User: What surface does my minibinder cover on its target, a STAS/SEC14 domain-containing protein from Pontibacter?

Target: MMISRNNTSEVRFDPLHDRLQVHCSRSFDSAGFRSSLLEALTFAKAHYVKHWLLDLREIGELSEEDETWVYAQLFPEMMMTLGEENYLAVLIPEPCYQHLLKESGAEGLTSYNSFIIIHNFYEPEKAHAWLNRRSPHAA

Starting binder: MSRWRKIKLFFEILADLFDYLQDNALEKLSEEERASLFNKLLQVFANALKRGDDEDDIEEFIEDLKEVISEFFDEEVAEEAIDYLRRRYLGR

The two are predicted to dock like this:
Amino acid sequence: MMISRNNTSEVRFDPLHDRLQVHCSRSFDSAGFRSSLLEALTFAKAHYVKHWLLDLREIGELSEEDETWVYAQLFPEMMMTLGEENYLAVLIPEPCYQHLLKESGAEGLTSYNSFIIIHNFYEPEKAHAWLNRRSPHAA
Amino acid sequence: MSRWRKIKLFFEILADLFDYLQDNALEKLSEEERASLFNKLLQVFANALKRGDDEDDIEEFIEDLKEVISEFFDEEVAEEAIDYLRRRYLGR
Repeated sequence: MMISRNNTSEVRFDPLHDRLQVHCSRSFDSAGFRSSLLEALTFAKAHYVKHWLLDLREIGELSEEDETWVYAQLFPEMMMTLGEENYLAVLIPEPCYQHLLKESGAEGLTSYNSFIIIHNFYEPEKAHAWLNRRSPHAA
Repeated sequence: MSRWRKIKLFFEILADLFDYLQDNALEKLSEEERASLFNKLLQVFANALKRGDDEDDIEEFIEDLKEVISEFFDEEVAEEAIDYLRRRYLGR
């Protein structure tokens, strides 16, 4: 189900897996990206959606300003309104994935606290499987 | 330390503080006070990330967090929460 679409990003909801899916396109701009994530968060708050797939494969790495915004604005609001166990699978280009692994080992692929649990992937099927293991409605 | 590692680390510190307060103190605050607390903690976090080059000191960030929570909780609660963070992230 399409939730939001602009020049830079597409937000879809998968009701079978109770999951938001955000895809960032090559025509990336920061305002569009942030607007899409805020619309996704509005939907997540209204429907209590705690599983996210963020596909960054077309853009690779977020700018420092956008990363700061995500951690300083988006994630804390998720924590305040949705509570614990928000799972975020992040799809990145394989070179970016290998760089994280080289720089930080396996621990560099993940970020864990009780509120926002993040794991990086370069293979979509592994990201989907990881989220499915966390789904309360998995068949 | 790289900027990405700093962002990740400082977010983990902030989240551990929220988790500690959730278990011990947040229920004592009104919804309005809780929102105010969260907004001020977010501002400290955002400012810490902007300082960048000369101020990525974990200890300074933890002290800034202490200043905020001291506005909402008594000294004993604030000290206990901050001592928890110091042990976990500074080894003290």

Advisor: It covers a helical stretch of the target, from acidic E67 through Y71, F75, P76, M79 and M80, and a neighboring strand and loop around S111 to I116. Binder helix 1 makes most of the contacts, with helix 2 alongside. All structures and effects here are computed rather than measured, and come from comparing predicted interfaces.

User: Binder K8 only grazes target S111. How does K8M change affinity?

Advisor: It probably leaves it unchanged in the prediction. Methionine brushes target Y71 and S111, and binder F18 picks up target M80, apparently too little to matter. The starting design remains the incumbent, the best so far.

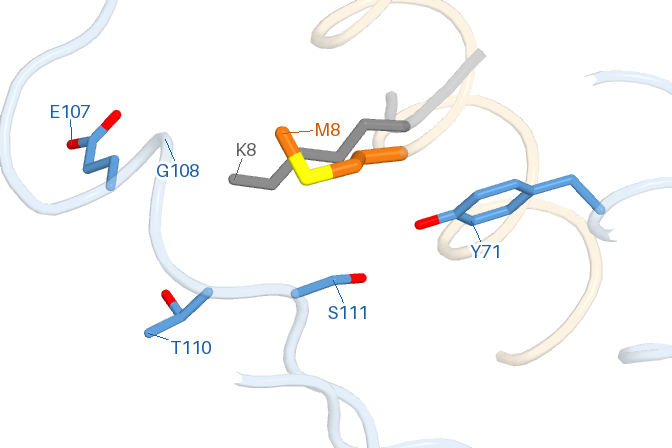
K8M near target Y71 and S111, with the old side chain gray, the new one orange and target residues blue. Here and below, any dashes link polar atoms that lie close in one sampled model; the description keeps to bonds found in a majority of the models.

User: Binder L14 and D23 have no lasting target contacts. How does the L14Y/D23K mutant bind compared with the incumbent?

Advisor: It is predicted to bind more tightly, and both swaps carry forward. Y14 rests against target P76 and M79, K23 finds no partner, and binder W4, R5 and I7 gain contacts. The ring covering nonpolar surface may explain the gain, though neither swap is tested alone.

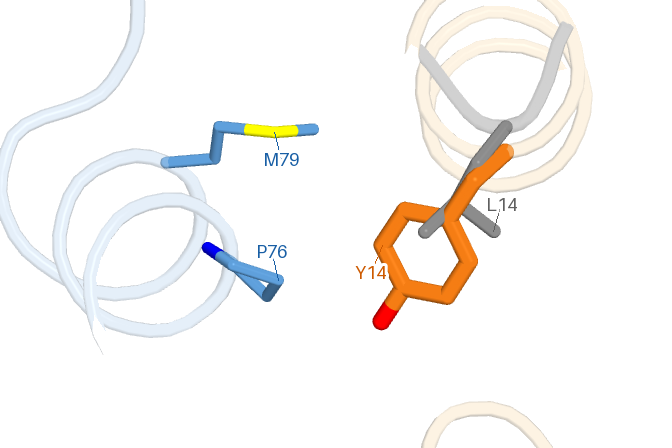
L14Y beside target P76 and M79.

User: Binder R3 forms a salt bridge with target E64 and hydrogen bonds to its backbone and to T68, which binder L49 also touches. Is R3L/L49I a stronger or weaker binder?

Advisor: Much weaker, by prediction, so it is dropped. No reliable pose emerges. Leucine cannot replace arginine's polar bonds, a plausible cause, but the two swaps cannot be separated here.

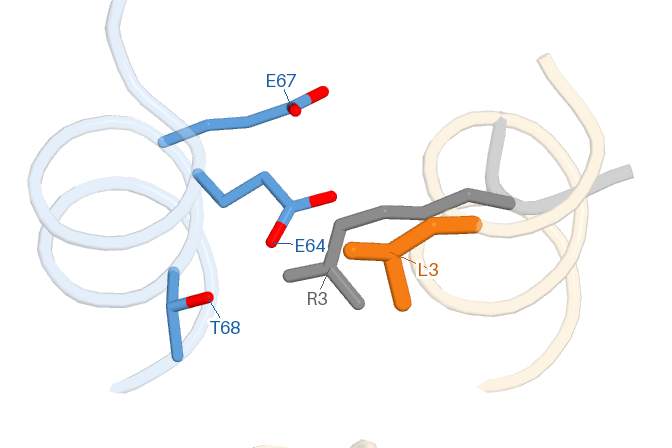
R3L with target E64, E67 and T68.

User: Binder F45 lies against target Y71 and A72. Should F45H be considered a gain-of-binding mutant?

Advisor: No, predicted binding is about neutral, and F45 stays. Histidine only skims target Y71, A72 and P76, and some helix 1 contacts fade. That suggests close packing at this position is not critical.

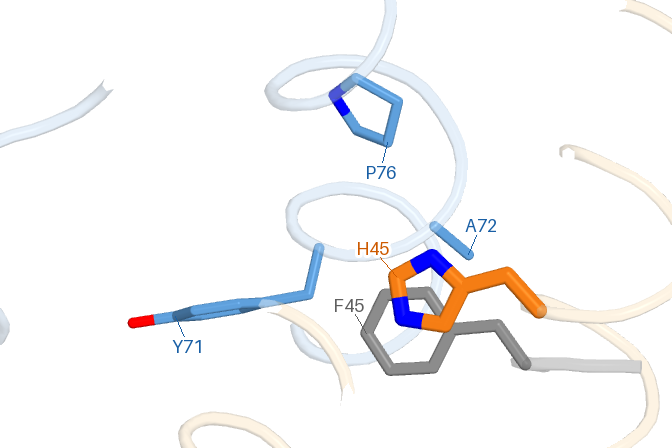
F45H near target Y71, A72 and P76.

User: Binder I7 sits against target E67 and Y71. What does I7F do to the strength of the complex?

Advisor: It weakens the modelled complex, so I7 stays. The binder shifts, leaving F7 in slight contact with target M80, and binder R3 loses its bonds to target E64 and T68. A broad, rigid ring probably fits the original site poorly.

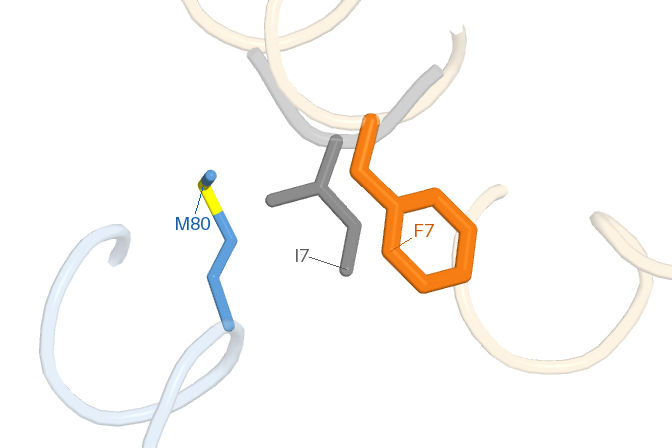
I7F near target M80, with the old binder laid onto the new pose.

User: Binder F11 nestles among target Y71, F75, M79 and I116, and binder Y14 covers target P76 and M79. How does F11N/Y14Q change affinity?

Advisor: It is predicted to lower it sharply, and the incumbent stands. The mutant has no dependable placement. Two polar amides probably make poor substitutes for rings on this greasy patch, though each swap's share is unknown.

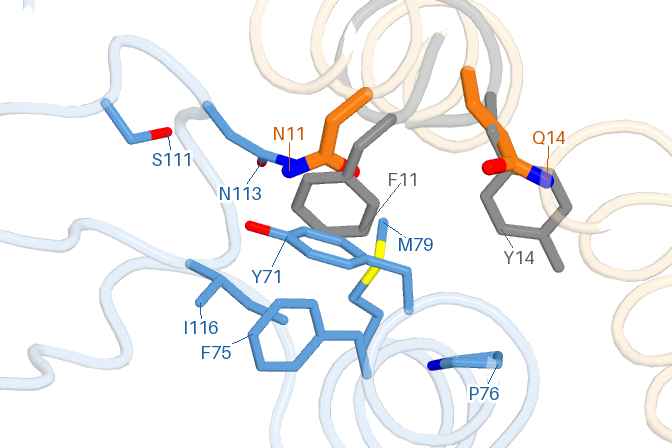
F11N/Y14Q with target Y71, F75, P76, M79 and I116.

User: Binder E12 now just brushes target Y112. Describe how E12N binds compared with the incumbent.

Advisor: It binds more tightly in the prediction and becomes the incumbent. N12 hydrogen bonds to target N113, although binder F38 leaves target M80. A short, neutral amide that can both donate and accept hydrogen bonds seems to suit this loop.

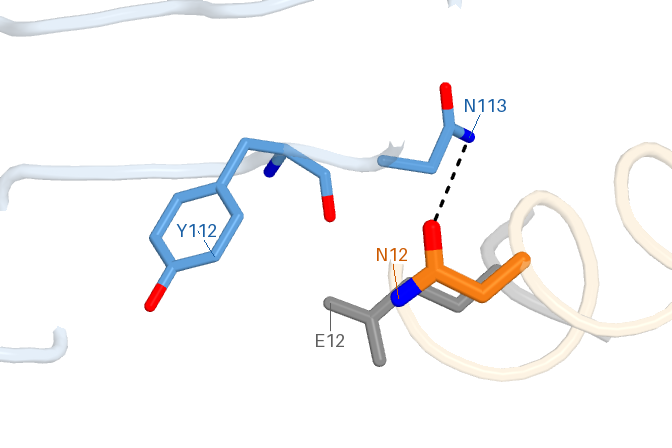
E12N beside target Y112 and N113.

User: Binder R3 bonds to target E64 and T68, while binder A15 touches target M79 and N113. Is R3A/A15E stronger or weaker?

Advisor: Weaker, as modelled, and it is not kept. The binder adopts another pose, with A3 free and E15 hydrogen bonded to target Q73. Either losing the salt bridge or forcing a charge into alanine's small space could be responsible.

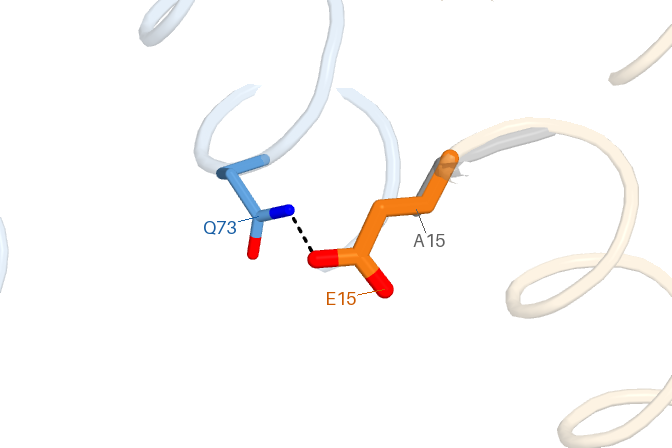
A15E and target Q73, with the old binder overlaid on the new pose.

User: Binder R3 pairs with target E64, and binder F11 fills the patch around target F75. Does R3K/F11Y count as a gain of binding?

Advisor: No, it is predicted to lose binding and is set aside. In a different pose, K3 has no stable partner, while Y11 hydrogen bonds to the target's A72 backbone and lies against P76 and M80. Both swaps look conservative, but lysine has different bonding geometry and tyrosine brings a hydroxyl into a nonpolar site. Either might matter.

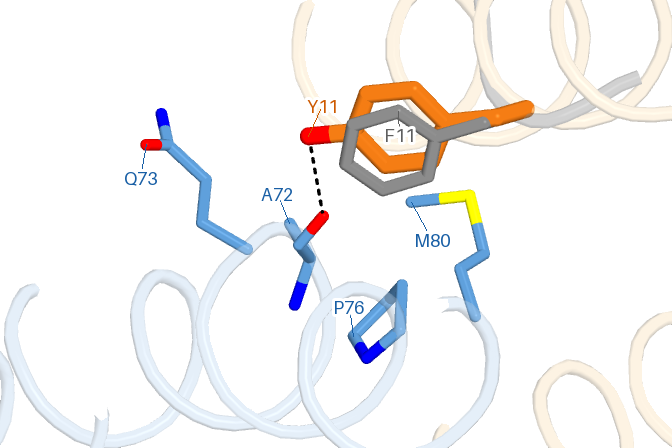
F11Y with target A72, P76 and M80, the old binder superimposed on the new pose.

User: Binder D19 touches target F115 near the like-charged E84, and binder L49 meets target T68. What does D19N/L49F do to the complex?

Advisor: It greatly weakens it in the prediction, so neither swap stays. N19 retains target F115, F49 reaches target T68 and Y71, and binder F38 regains target M80. These contacts do not explain the loss.

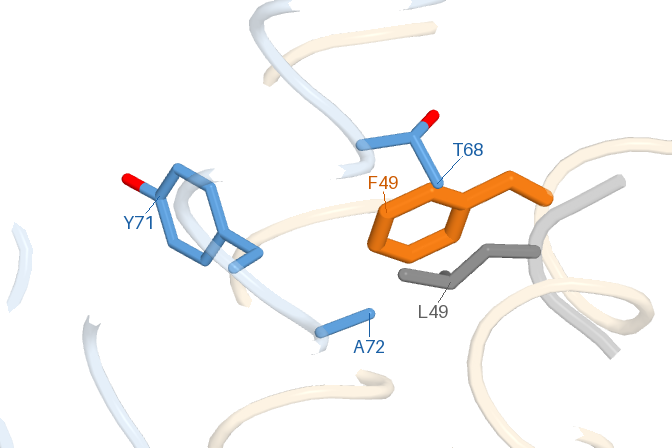
L49F beside target T68, Y71 and A72.

User: Binder F18 lies across target M79, M80 and F115. How does F18M change affinity?

Advisor: Predicted affinity falls steeply, and F18 stays. The mutant cannot be placed with confidence. A flexible, unbranched chain may support this patch poorly, but without a pose that is a guess.

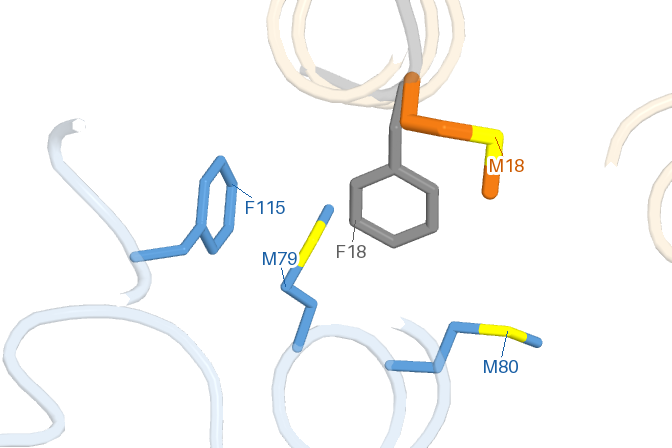
F18M near target M79, M80 and F115, with the mutant laid onto the earlier design's pose.

User: Binder W4 now touches target G108, and binder L49 touches target T68. How does W4L/L49V compare with the incumbent?

Advisor: It is expected to bind more tightly, and both swaps are kept. L4 settles against target E67, while V49 grazes target T68 and A72. Contacts rearrange elsewhere: binder K8 gains target Y71, for example, and binder R3 loses its hydrogen bond to target T68. The smaller pair may let the helices seat better.

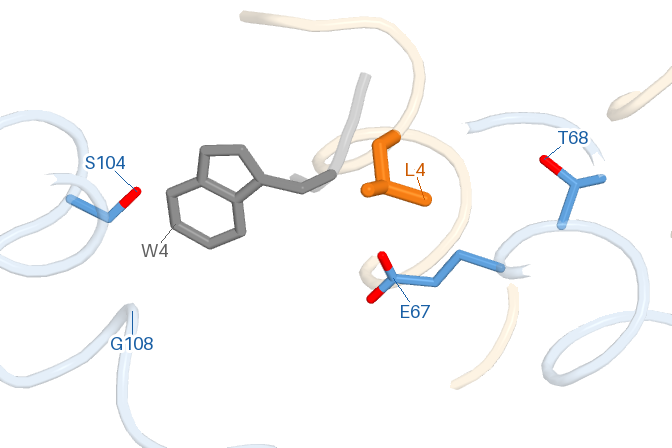
W4L with target E67, T68, S104 and G108.

User: Binder I7 now rests on target T68. Is I7K a stronger or weaker binder?

Advisor: Stronger, by prediction, making it the incumbent. K7 forms salt bridges with target E64 and E67, hydrogen bonds to T68 and lies along Y71. Binder L4 and K8 also gain contacts. Lysine likely fits because its slender stem packs while its charged tip reaches the acids.

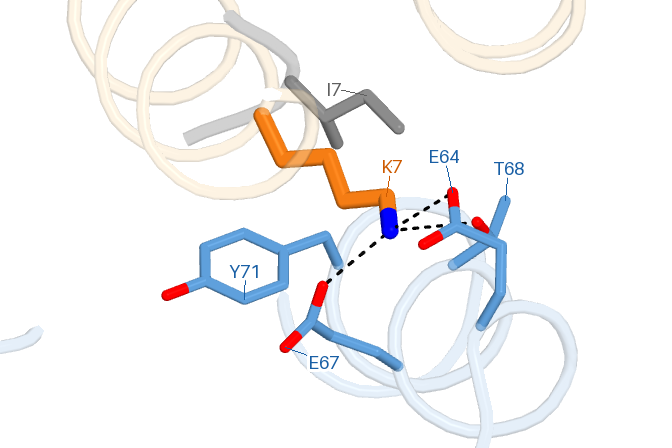
I7K among target E64, E67, T68 and Y71.

User: Binder K8 now touches target Y71 and S111 and hydrogen bonds to the backbone of target G108 and T110. Is K8Y a gain-of-binding mutant?

Advisor: No, it loses much of its predicted binding, so K8 stays. Tyrosine keeps the packing but trades the backbone bonds for one to target N120, and binder K7 loses its hydrogen bond to target T68. Those backbone bonds may matter. They are absent from the starting design, which could explain why K8M is neutral there.

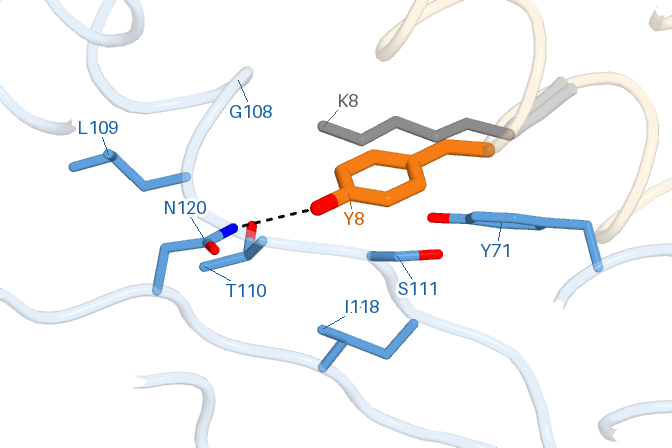
K8Y with target Y71, G108, T110, S111 and N120.

User: Binder Y14 covers target P76 and M79, and binder L42 also meets P76. What does Y14V/L42I do to the strength of the complex?

Advisor: Nothing notable is predicted, and the incumbent holds. V14 loses steady contact, while I42 keeps target P76. Binder F38 gains target M79 as binder F18 loses it, which may partly compensate. The tyrosine appears dispensable in this setting.

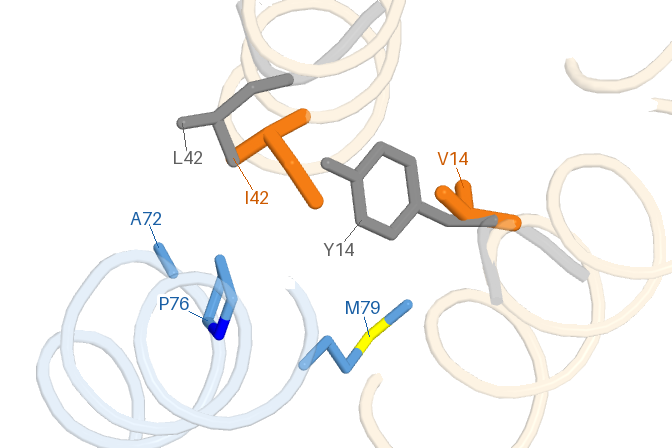
Y14V/L42I near target A72, P76 and M79.

User: Binder N12 hydrogen bonds to target N113, and binder D19 sits by target F115 and E84. How does N12Y/D19M change affinity?

Advisor: It lowers computed affinity greatly and is discarded. Y12 bonds to the target's Y112 backbone and touches N113, while M19 meets target M79, M80 and F115. However, binder L4 loses its packing and binder K7 loses its salt bridge to target E64. Added bulk may lever the start of the helix away.

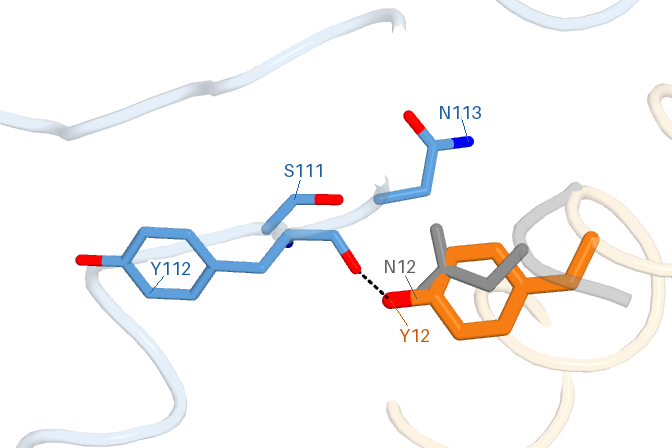
N12Y beside target S111, Y112 and N113.

User: Binder R5 has no steady partner, and binder V49 skims target T68 and A72. Describe how R5M/V49I binds against the incumbent.

Advisor: It binds more tightly, as modelled, and takes over. M5 touches target S104, and I49 fits against target T68, Y71 and A72. Binder K8 adds a bond to the target's E107 backbone, while binder F45 leaves target A72. Better packing at either swapped position could account for the gain.

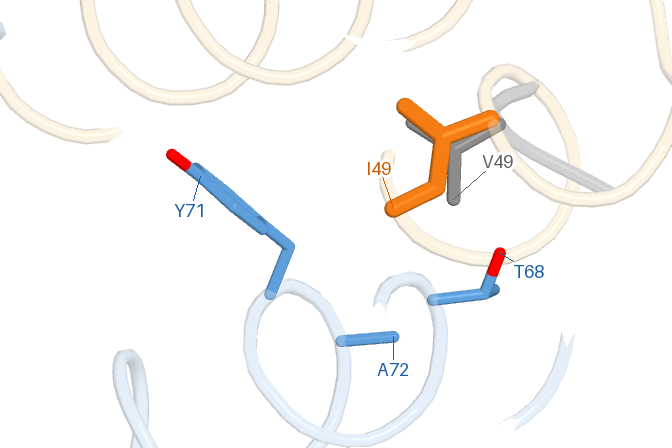
V49I with target T68, Y71 and A72.

User: Binder F18 contacts target M79, M80 and F115, and binder I49 contacts target T68, Y71 and A72. Is F18V/I49V stronger or weaker?

Advisor: Neither: it is predicted to be about on par, so the incumbent stays. V18 keeps target M79 and F115, and V49 loosens. Binder F11 and A15 gain target M79 and binder D19 bonds to target S114, perhaps compensating. Despite the F18M result, position 18 needs no ring in this background.

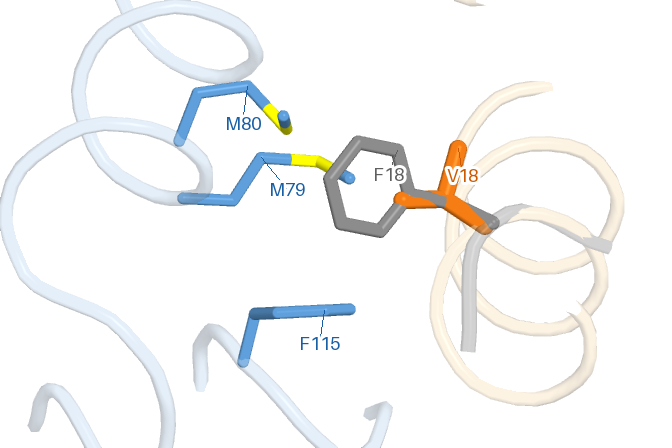
F18V beside target M79, M80 and F115.

User: Which design is best overall?

Advisor: The one carrying W4L/R5M/I7K/E12N/L14Y/D23K/L49I, which has a confidently modelled interface and is predicted to bind far better than the start.

Final binder: MSRLMKKKLFFNIYADLFDYLQKNALEKLSEEERASLFNKLLQVFANAIKRGDDEDDIEEFIEDLKEVISEFFDEEVAEEAIDYLRRRYLGR

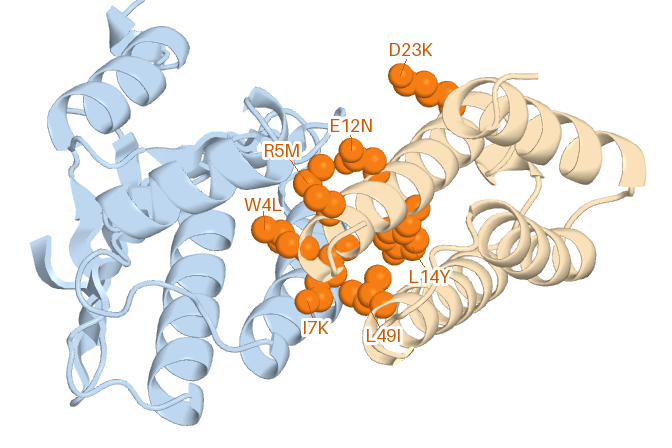
The final complex, with the target pale blue, the binder pale orange and side chains that differ from the start as orange spheres.

User: What does this target want from a binder?

Advisor: The predictions favor a nonpolar center with specific polar contacts around it. The clearest single gains are binder K7, facing target E64 and E67, and binder N12, facing target N113. Binder K8 is favored once it reaches the target backbone around G108 and T110.

In the center, they favor keeping binder F11 against target Y71, F75 and I116, and phenylalanine or possibly valine at 18 against target M79 and F115. Binder L4, M5, Y14 and I49 add packing, but all arrive in paired swaps, and positions 14 and 45 tolerate some change. Keeping binder R3, F11, A15 and D19 also rests on paired swaps, all of which fare worse.

On the binder, the predictions disfavor phenylalanine at 7, tyrosine at 8, methionine at 18, amides at both 11 and 14, and the pairs N12Y/D19M and D19N/L49F. Those pairs show that added local contacts can accompany a much weaker predicted complex.